Client: What surface of the target does the binder cover?

Consultant: A patch of helices and loops on a cyclic nucleotide-binding domain-containing protein from Actinomadura napierensis. The structures and binding changes we discuss all come from computation, not experiment.

Client: The target sequence is: MAPVPGFWASLTSIEQAAFLAAAHEVEYQLSEVLWREGDPADDLLVIRSGAVRICVDRDGGERIVAFRGPGDIIGERAALLLRRRSATVVAVDTVRALRMSTQEFAAYLTEHTR

The starting antibody Fv, numbered sequentially along each chain, is: VH: EVQLVQSGAEVKKPGASVKVSCKASGYTFTIYDMYWVRQAPGQGLEWIGEIDPENGDTNFNEKFKSRATLTVDTSTSTAYLELSSLRSEDTAVYYCAREGIGDYWGQGTLVTVSS VL: DIQMTQSPSSLSASVGDRVTITCKASQNINSFLAWFQQKPGKAPKGLIRSASFLLSGVPSRFSGSGSGTDFTLTISSLQPEDFATYYCQQFYSDEWTFGQGTKVEIK

Should light-chain N to S at position 30, with F to L at position 53, be avoided?

Consultant: No, the pair boosts predicted binding and becomes the baseline. The starting design has no reliable placement on the target. Neither S30 in CDR-L1 nor L53 in CDR-L2 touches it consistently, so contacts don't explain the gain.

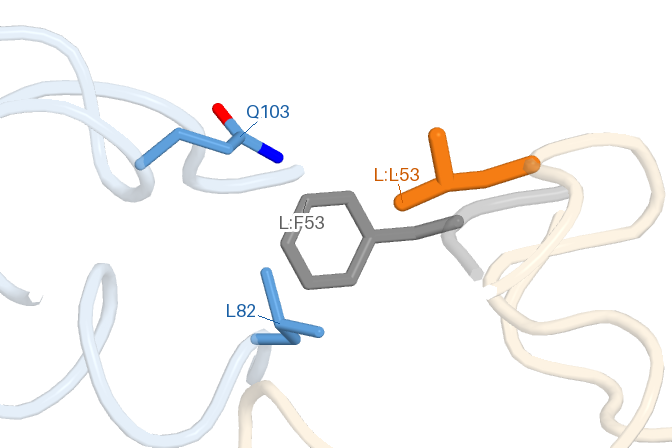
Light-chain F to L at position 53 near target L82 and Q103, with the old side chain gray, the new orange and target residues blue. Throughout, dashed lines are the polar contacts of just the one model drawn; the text follows the consensus of the predictions, so the two can differ.

Client: Suppose we introduce heavy-chain E to S at position 99 and light-chain F to I at position 91. What happens?

Consultant: Predicted binding improves, and both swaps carry forward. In CDR-H3, E99 rests against target L81 and forms a salt bridge with R83; serine hydrogen-bonds to R83 instead. Light-chain 91 makes only glancing contact either way. Meanwhile, heavy-chain I101 gains packing on target L82, and light-chain W96 on R83. Smaller side chains may let these neighbors settle closer.

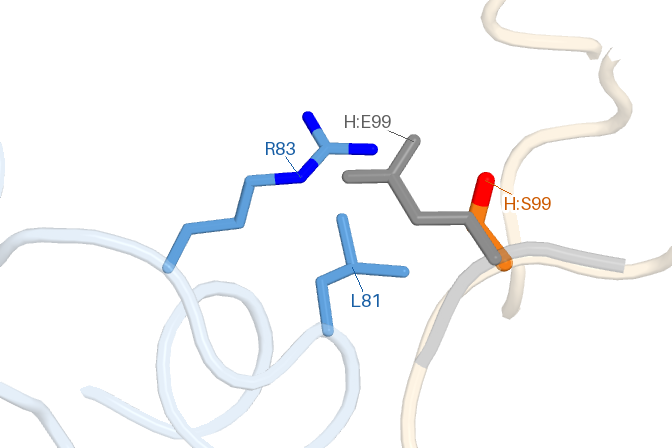
Heavy-chain E to S at position 99, with target L81 and R83.

Client: Does heavy-chain S to F at position 99, with light-chain F to Y at position 32, raise, lower or preserve binding?

Consultant: It lowers predicted binding, so the baseline stays. F99 cannot hydrogen-bond to target R83 and only grazes L81. Light-chain Y32 keeps the phenylalanine's contacts with R83 and R84 but loses P40. Heavy-chain I31 and Y32 find new hydrophobic partners, but heavy-chain D33 loses its salt bridge to R83, and I101 its backbone hydrogen bond to L80. The interface seems to shift at the expense of its polar anchors.

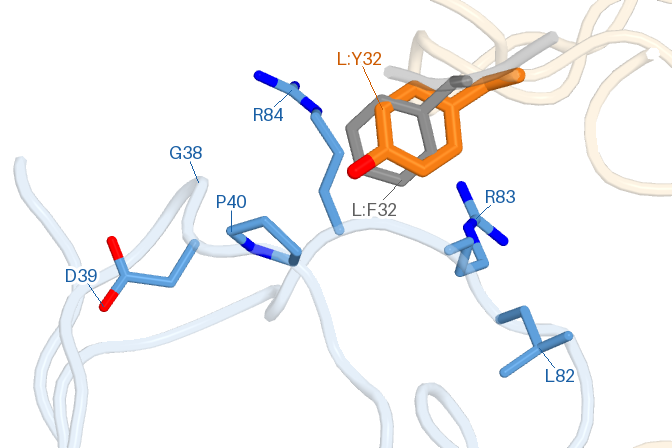
Light-chain F to Y at position 32, with target P40, R83 and R84.

Client: Gain, loss or no change from heavy-chain I to K at position 31 and D to N at position 52?

Consultant: A large predicted loss, leaving no dependable binding position. In the baseline, I31 lies against target L109 and hydrogen-bonds through its backbone to R77, while D52 in CDR-H2 salt-bridges to R77. Removing a negative charge and adding a positive one near that arginine probably both hurt.

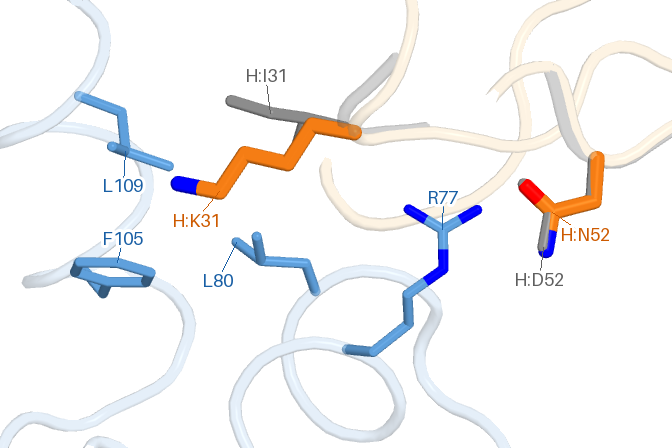
Heavy-chain I to K at position 31 and D to N at position 52, overlaid on the baseline pose near target R77 and L109.

Client: Is it true that heavy-chain Y to R at position 32 and P to L at position 53 leave binding unaffected?

Consultant: No, predicted binding drops sharply. Y32 in CDR-H1 covers target L80 and L81, whereas arginine merely brushes R77, a like charge. Position 53 has no stable contact before or after. Heavy-chain D33 picks up L81, but that seems a poor substitute for an aromatic ring on the leucines.

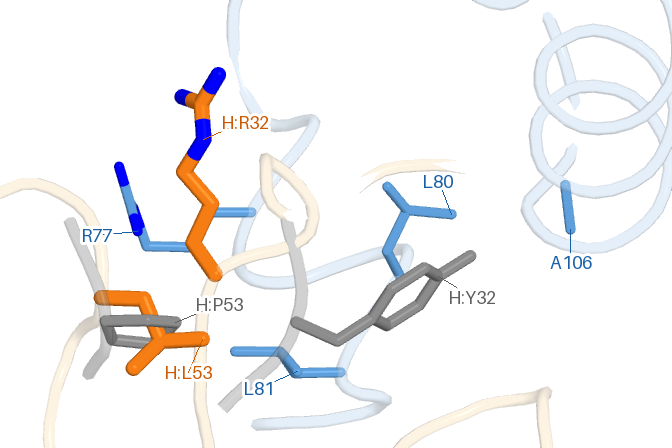
Heavy-chain Y to R at position 32 and P to L at position 53, with target R77, L80 and L81.

Client: Should I avoid light-chain S to V at position 30 with R to S at position 49?

Consultant: Not necessarily; the prediction is about neutral, and the baseline stays. Valine turns a faint contact with target P40 into proper packing, while serine at framework position 49 gives up most of the arginine's contact with L82. Heavy-chain D33 also gains L81. These changes may cancel out.

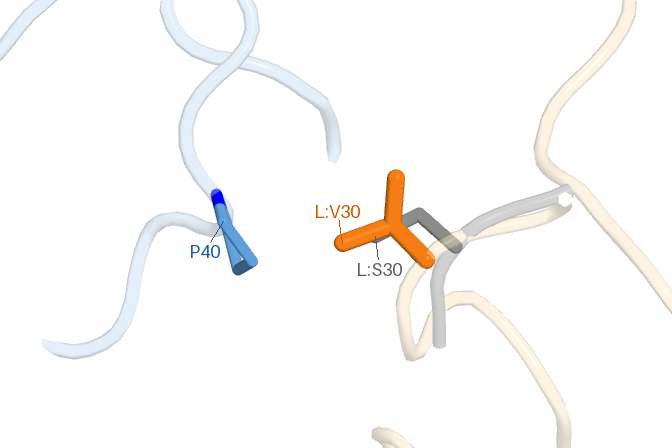
Light-chain S to V at position 30, with target P40.

Client: Suppose the heavy chain takes T to N at position 28 and Y to S at position 32. What then?

Consultant: Binding is expected to weaken greatly, with no clear docking position. T28 only skims target T113 and R114, so the likelier cause is losing Y32. Serine is too small and polar to cover L80 and L81 as the ring does.

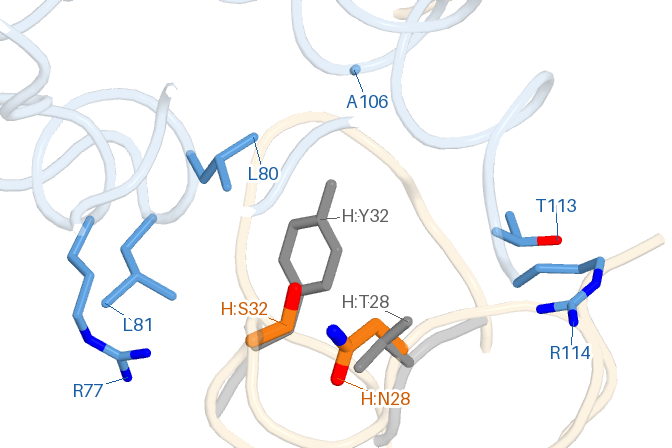
Heavy-chain T to N at position 28 and Y to S at position 32, with target L80, L81, T113 and R114.

Client: Tell me whether heavy-chain I to H at position 31, with G to F at position 100, raises, lowers or preserves binding.

Consultant: It lowers predicted binding steeply, and the placement becomes uncertain. G100 in CDR-H3 lightly touches target L80, L81 and L82, perhaps with no room for a ring. Histidine also replaces the hydrophobic partner of target L109, so either swap could be responsible.

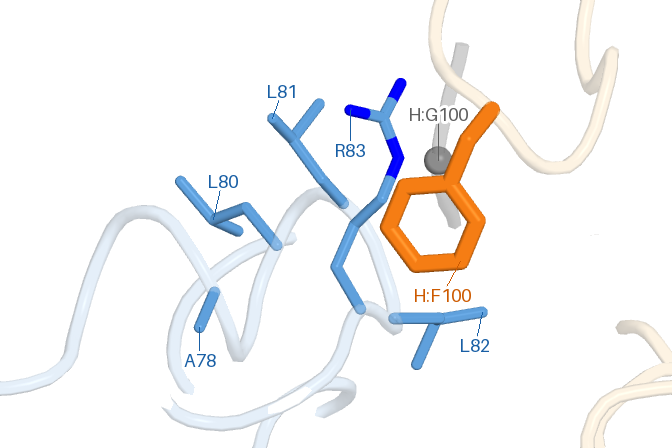
Heavy-chain G to F at position 100, overlaid on the baseline pose near target L80, L81 and L82.

Client: Heavy-chain E to V at position 50 and I to V at position 101: gain, loss or no change?

Consultant: A big loss in predicted binding. E50 salt-bridges to target R83, which valine cannot do. I101 nestles against target L80, L82, T102 and Q103; the shorter V101 keeps the backbone hydrogen bond to L80 but packs only against L82. Charge pairing and packing diminish together, and both may matter.

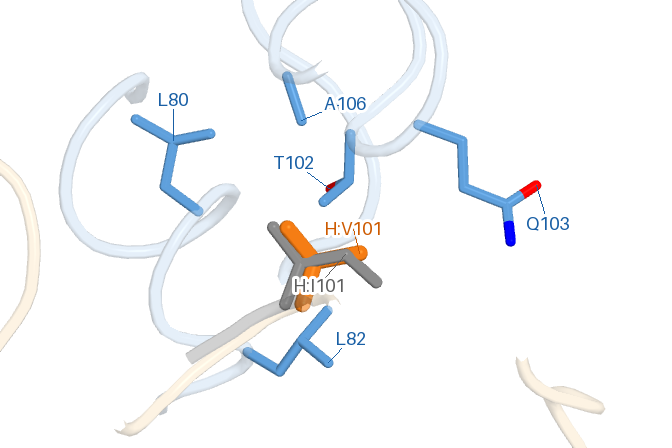
Heavy-chain I to V at position 101, with target L80, L82, T102 and Q103.

Client: Would binding be unaffected by heavy-chain I to P at position 101 and light-chain F to W at position 32?

Consultant: No, it is predicted to fall a long way, with no settled complex. Proline has no backbone NH and restricts the loop, which could break the hydrogen bond between position 101 and target L80. Tryptophan may also be too large where light-chain F32 meets P40, R83 and R84.

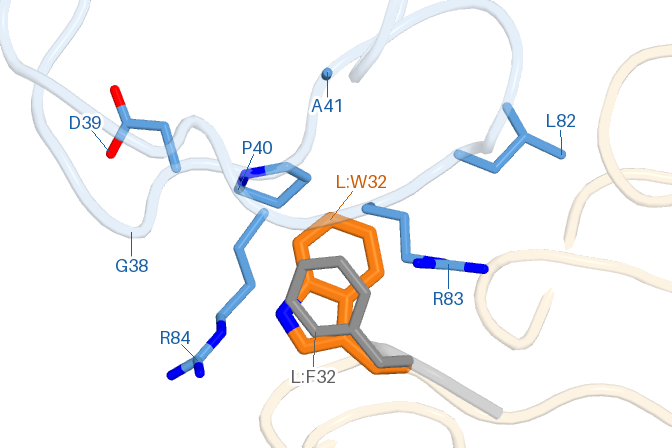
Light-chain F to W at position 32, overlaid on the baseline pose near target P40, R83 and R84.

Client: Is heavy-chain G to L at position 100, with light-chain S to H at position 50, something to avoid?

Consultant: Yes, predicted binding plunges and no convincing placement remains. Heavy-chain G100 and light-chain S50 are both small and both just reach target L82. Enlarging them may crowd that loop rather than improve the fit.

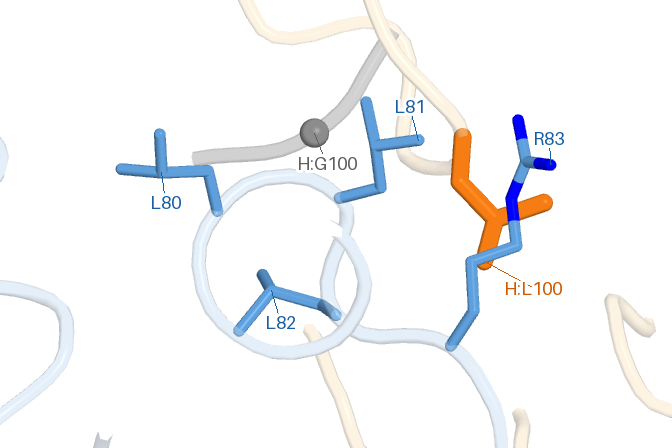
Heavy-chain G to L at position 100, overlaid on the baseline pose near target L80 through R83.

Client: What if the heavy chain gets I to L at position 31 and E to R at position 50?

Consultant: Modelled binding weakens drastically, with no reliable docking. Leucine is a mild change beside target L109, but R50 puts a positive charge where glutamate pairs with R83. That reversal is the stronger suspect, consistent with the valine result at position 50.

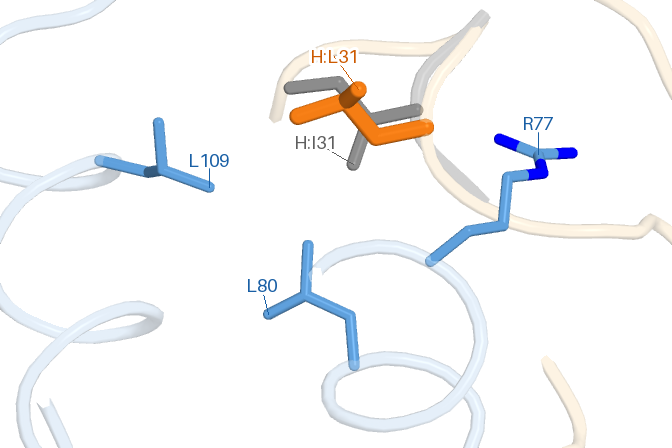
Heavy-chain I to L at position 31, overlaid on the baseline pose near target R77, L80 and L109.

Client: Does heavy-chain P to T at position 53, with light-chain R to K at position 49, raise, lower or preserve binding?

Consultant: It raises predicted binding, giving a new baseline. Lysine lies against target L82 just as arginine does, and heavy-chain 53 still makes no lasting contact. Replacing proline might relax CDR-H2, but the contacts themselves offer no explanation.

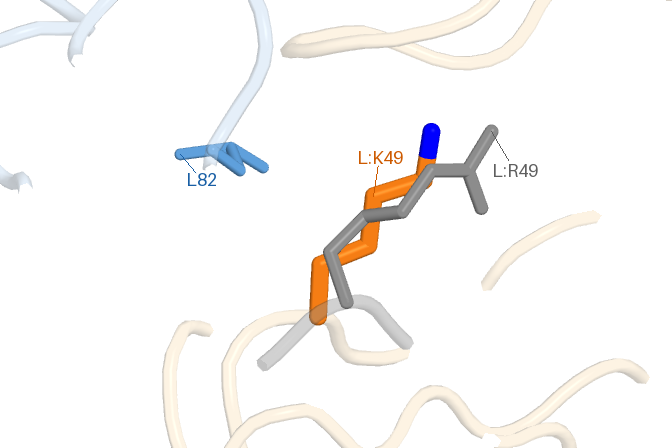
Light-chain R to K at position 49, with target L82.

Client: Gain, loss or no change from heavy-chain S to D at position 99 and light-chain F to W at position 32?

Consultant: A severe predicted loss, with no trustworthy placement. S99 now only grazes target L81 and R83. Aspartate might seem suited to that arginine, but a charge could be costly beside the leucine. Tryptophan again displaces the phenylalanine from P40, R83 and R84, so the effects can't be separated.

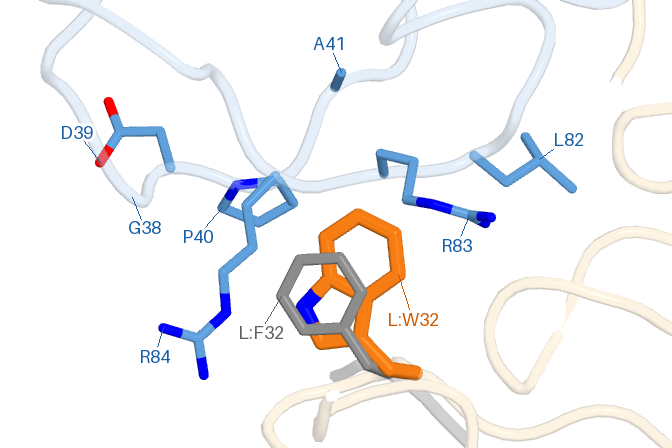
Light-chain F to W at position 32, with target P40, R83 and R84.

Client: Is it true that heavy-chain Y to I at position 32 and G to L at position 100 make no difference?

Consultant: No, computed binding drops heavily and the complex is poorly defined. Y32 rests on target L80 in this baseline, and isoleucine, though hydrophobic, lacks its flat face and reach. L100 may again crowd L80, L81 and L82.

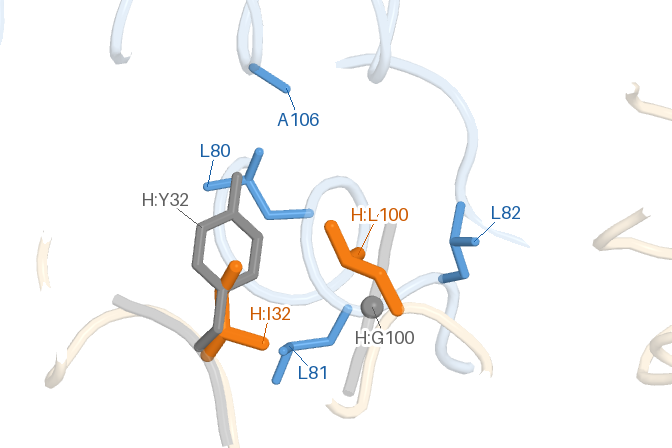
Heavy-chain Y to I at position 32 and G to L at position 100, overlaid on the baseline pose near target L80, L81 and L82.

Client: Should heavy-chain G to W at position 100, with light-chain Y to E at position 92, be avoided?

Consultant: Yes, predicted binding is far weaker, without a credible placement. Tryptophan puts the largest side chain where glycine sits close to the target leucines. In CDR-L3, Y92 lies along target R84 and makes a backbone hydrogen bond to it. Glutamate offers a complementary charge but sacrifices the ring's packing.

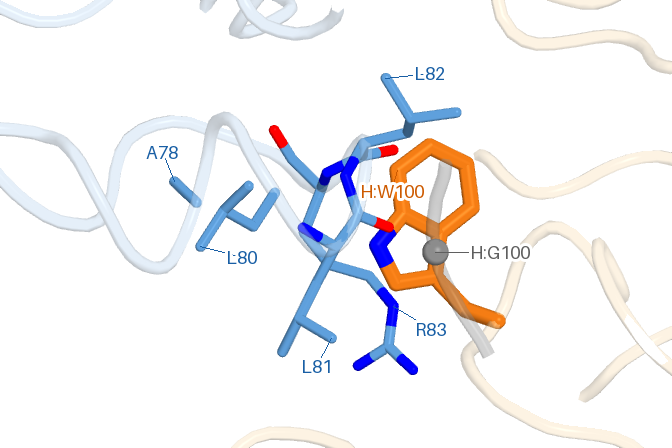
Heavy-chain G to W at position 100, overlaid on the baseline pose near target L80 through R83.

Client: Which design is best overall?

Consultant: The one with heavy-chain T53 and S99 and light-chain S30, K49, L53 and I91. It is predicted to bind far better than the start, with moderate confidence in its interface.

Its sequence is: VH: EVQLVQSGAEVKKPGASVKVSCKASGYTFTIYDMYWVRQAPGQGLEWIGEIDTENGDTNFNEKFKSRATLTVDTSTSTAYLELSSLRSEDTAVYYCARSGIGDYWGQGTLVTVSS VL: DIQMTQSPSSLSASVGDRVTITCKASQNISSFLAWFQQKPGKAPKGLIKSASLLLSGVPSRFSGSGSGTDFTLTISSLQPEDFATYYCQQIYSDEWTFGQGTKVEIK

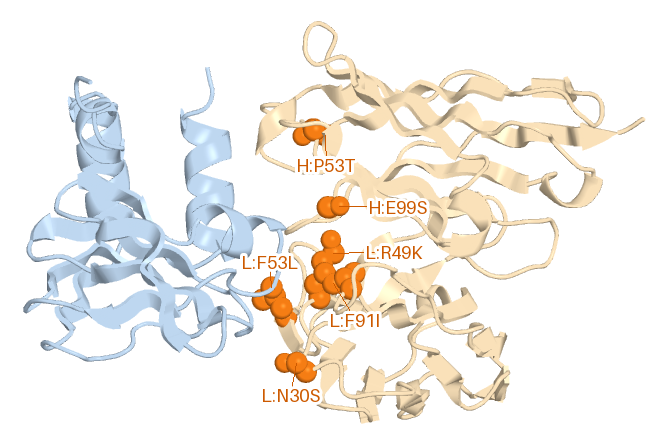
The final complex, with the target pale blue, the binder pale orange and side chains that differ from the start as orange spheres.

Client: So what does this target want from a binder?

Consultant: The predictions favor acidic partners for its arginines and snug hydrophobic contact with its leucines. Heavy-chain D33 and D52 pair with target R77, and E50 with R83. Heavy-chain I31 meets L109, Y32 covers L80, and I101 bonds to the L80 backbone while packing against L80, L82, T102 and Q103. Light-chain F32, Y92 and W96 supply aromatic rings around R83 and R84, and the long K49 side chain rests on L82.

They also favor a small, neutral residue at heavy-chain 99 and glycine at 100. They argue against removing those acids, adding positive charge near the target arginines, replacing heavy-chain Y32 or I101, or enlarging light-chain F32. Since every step combines two swaps, each single-position preference remains an inference.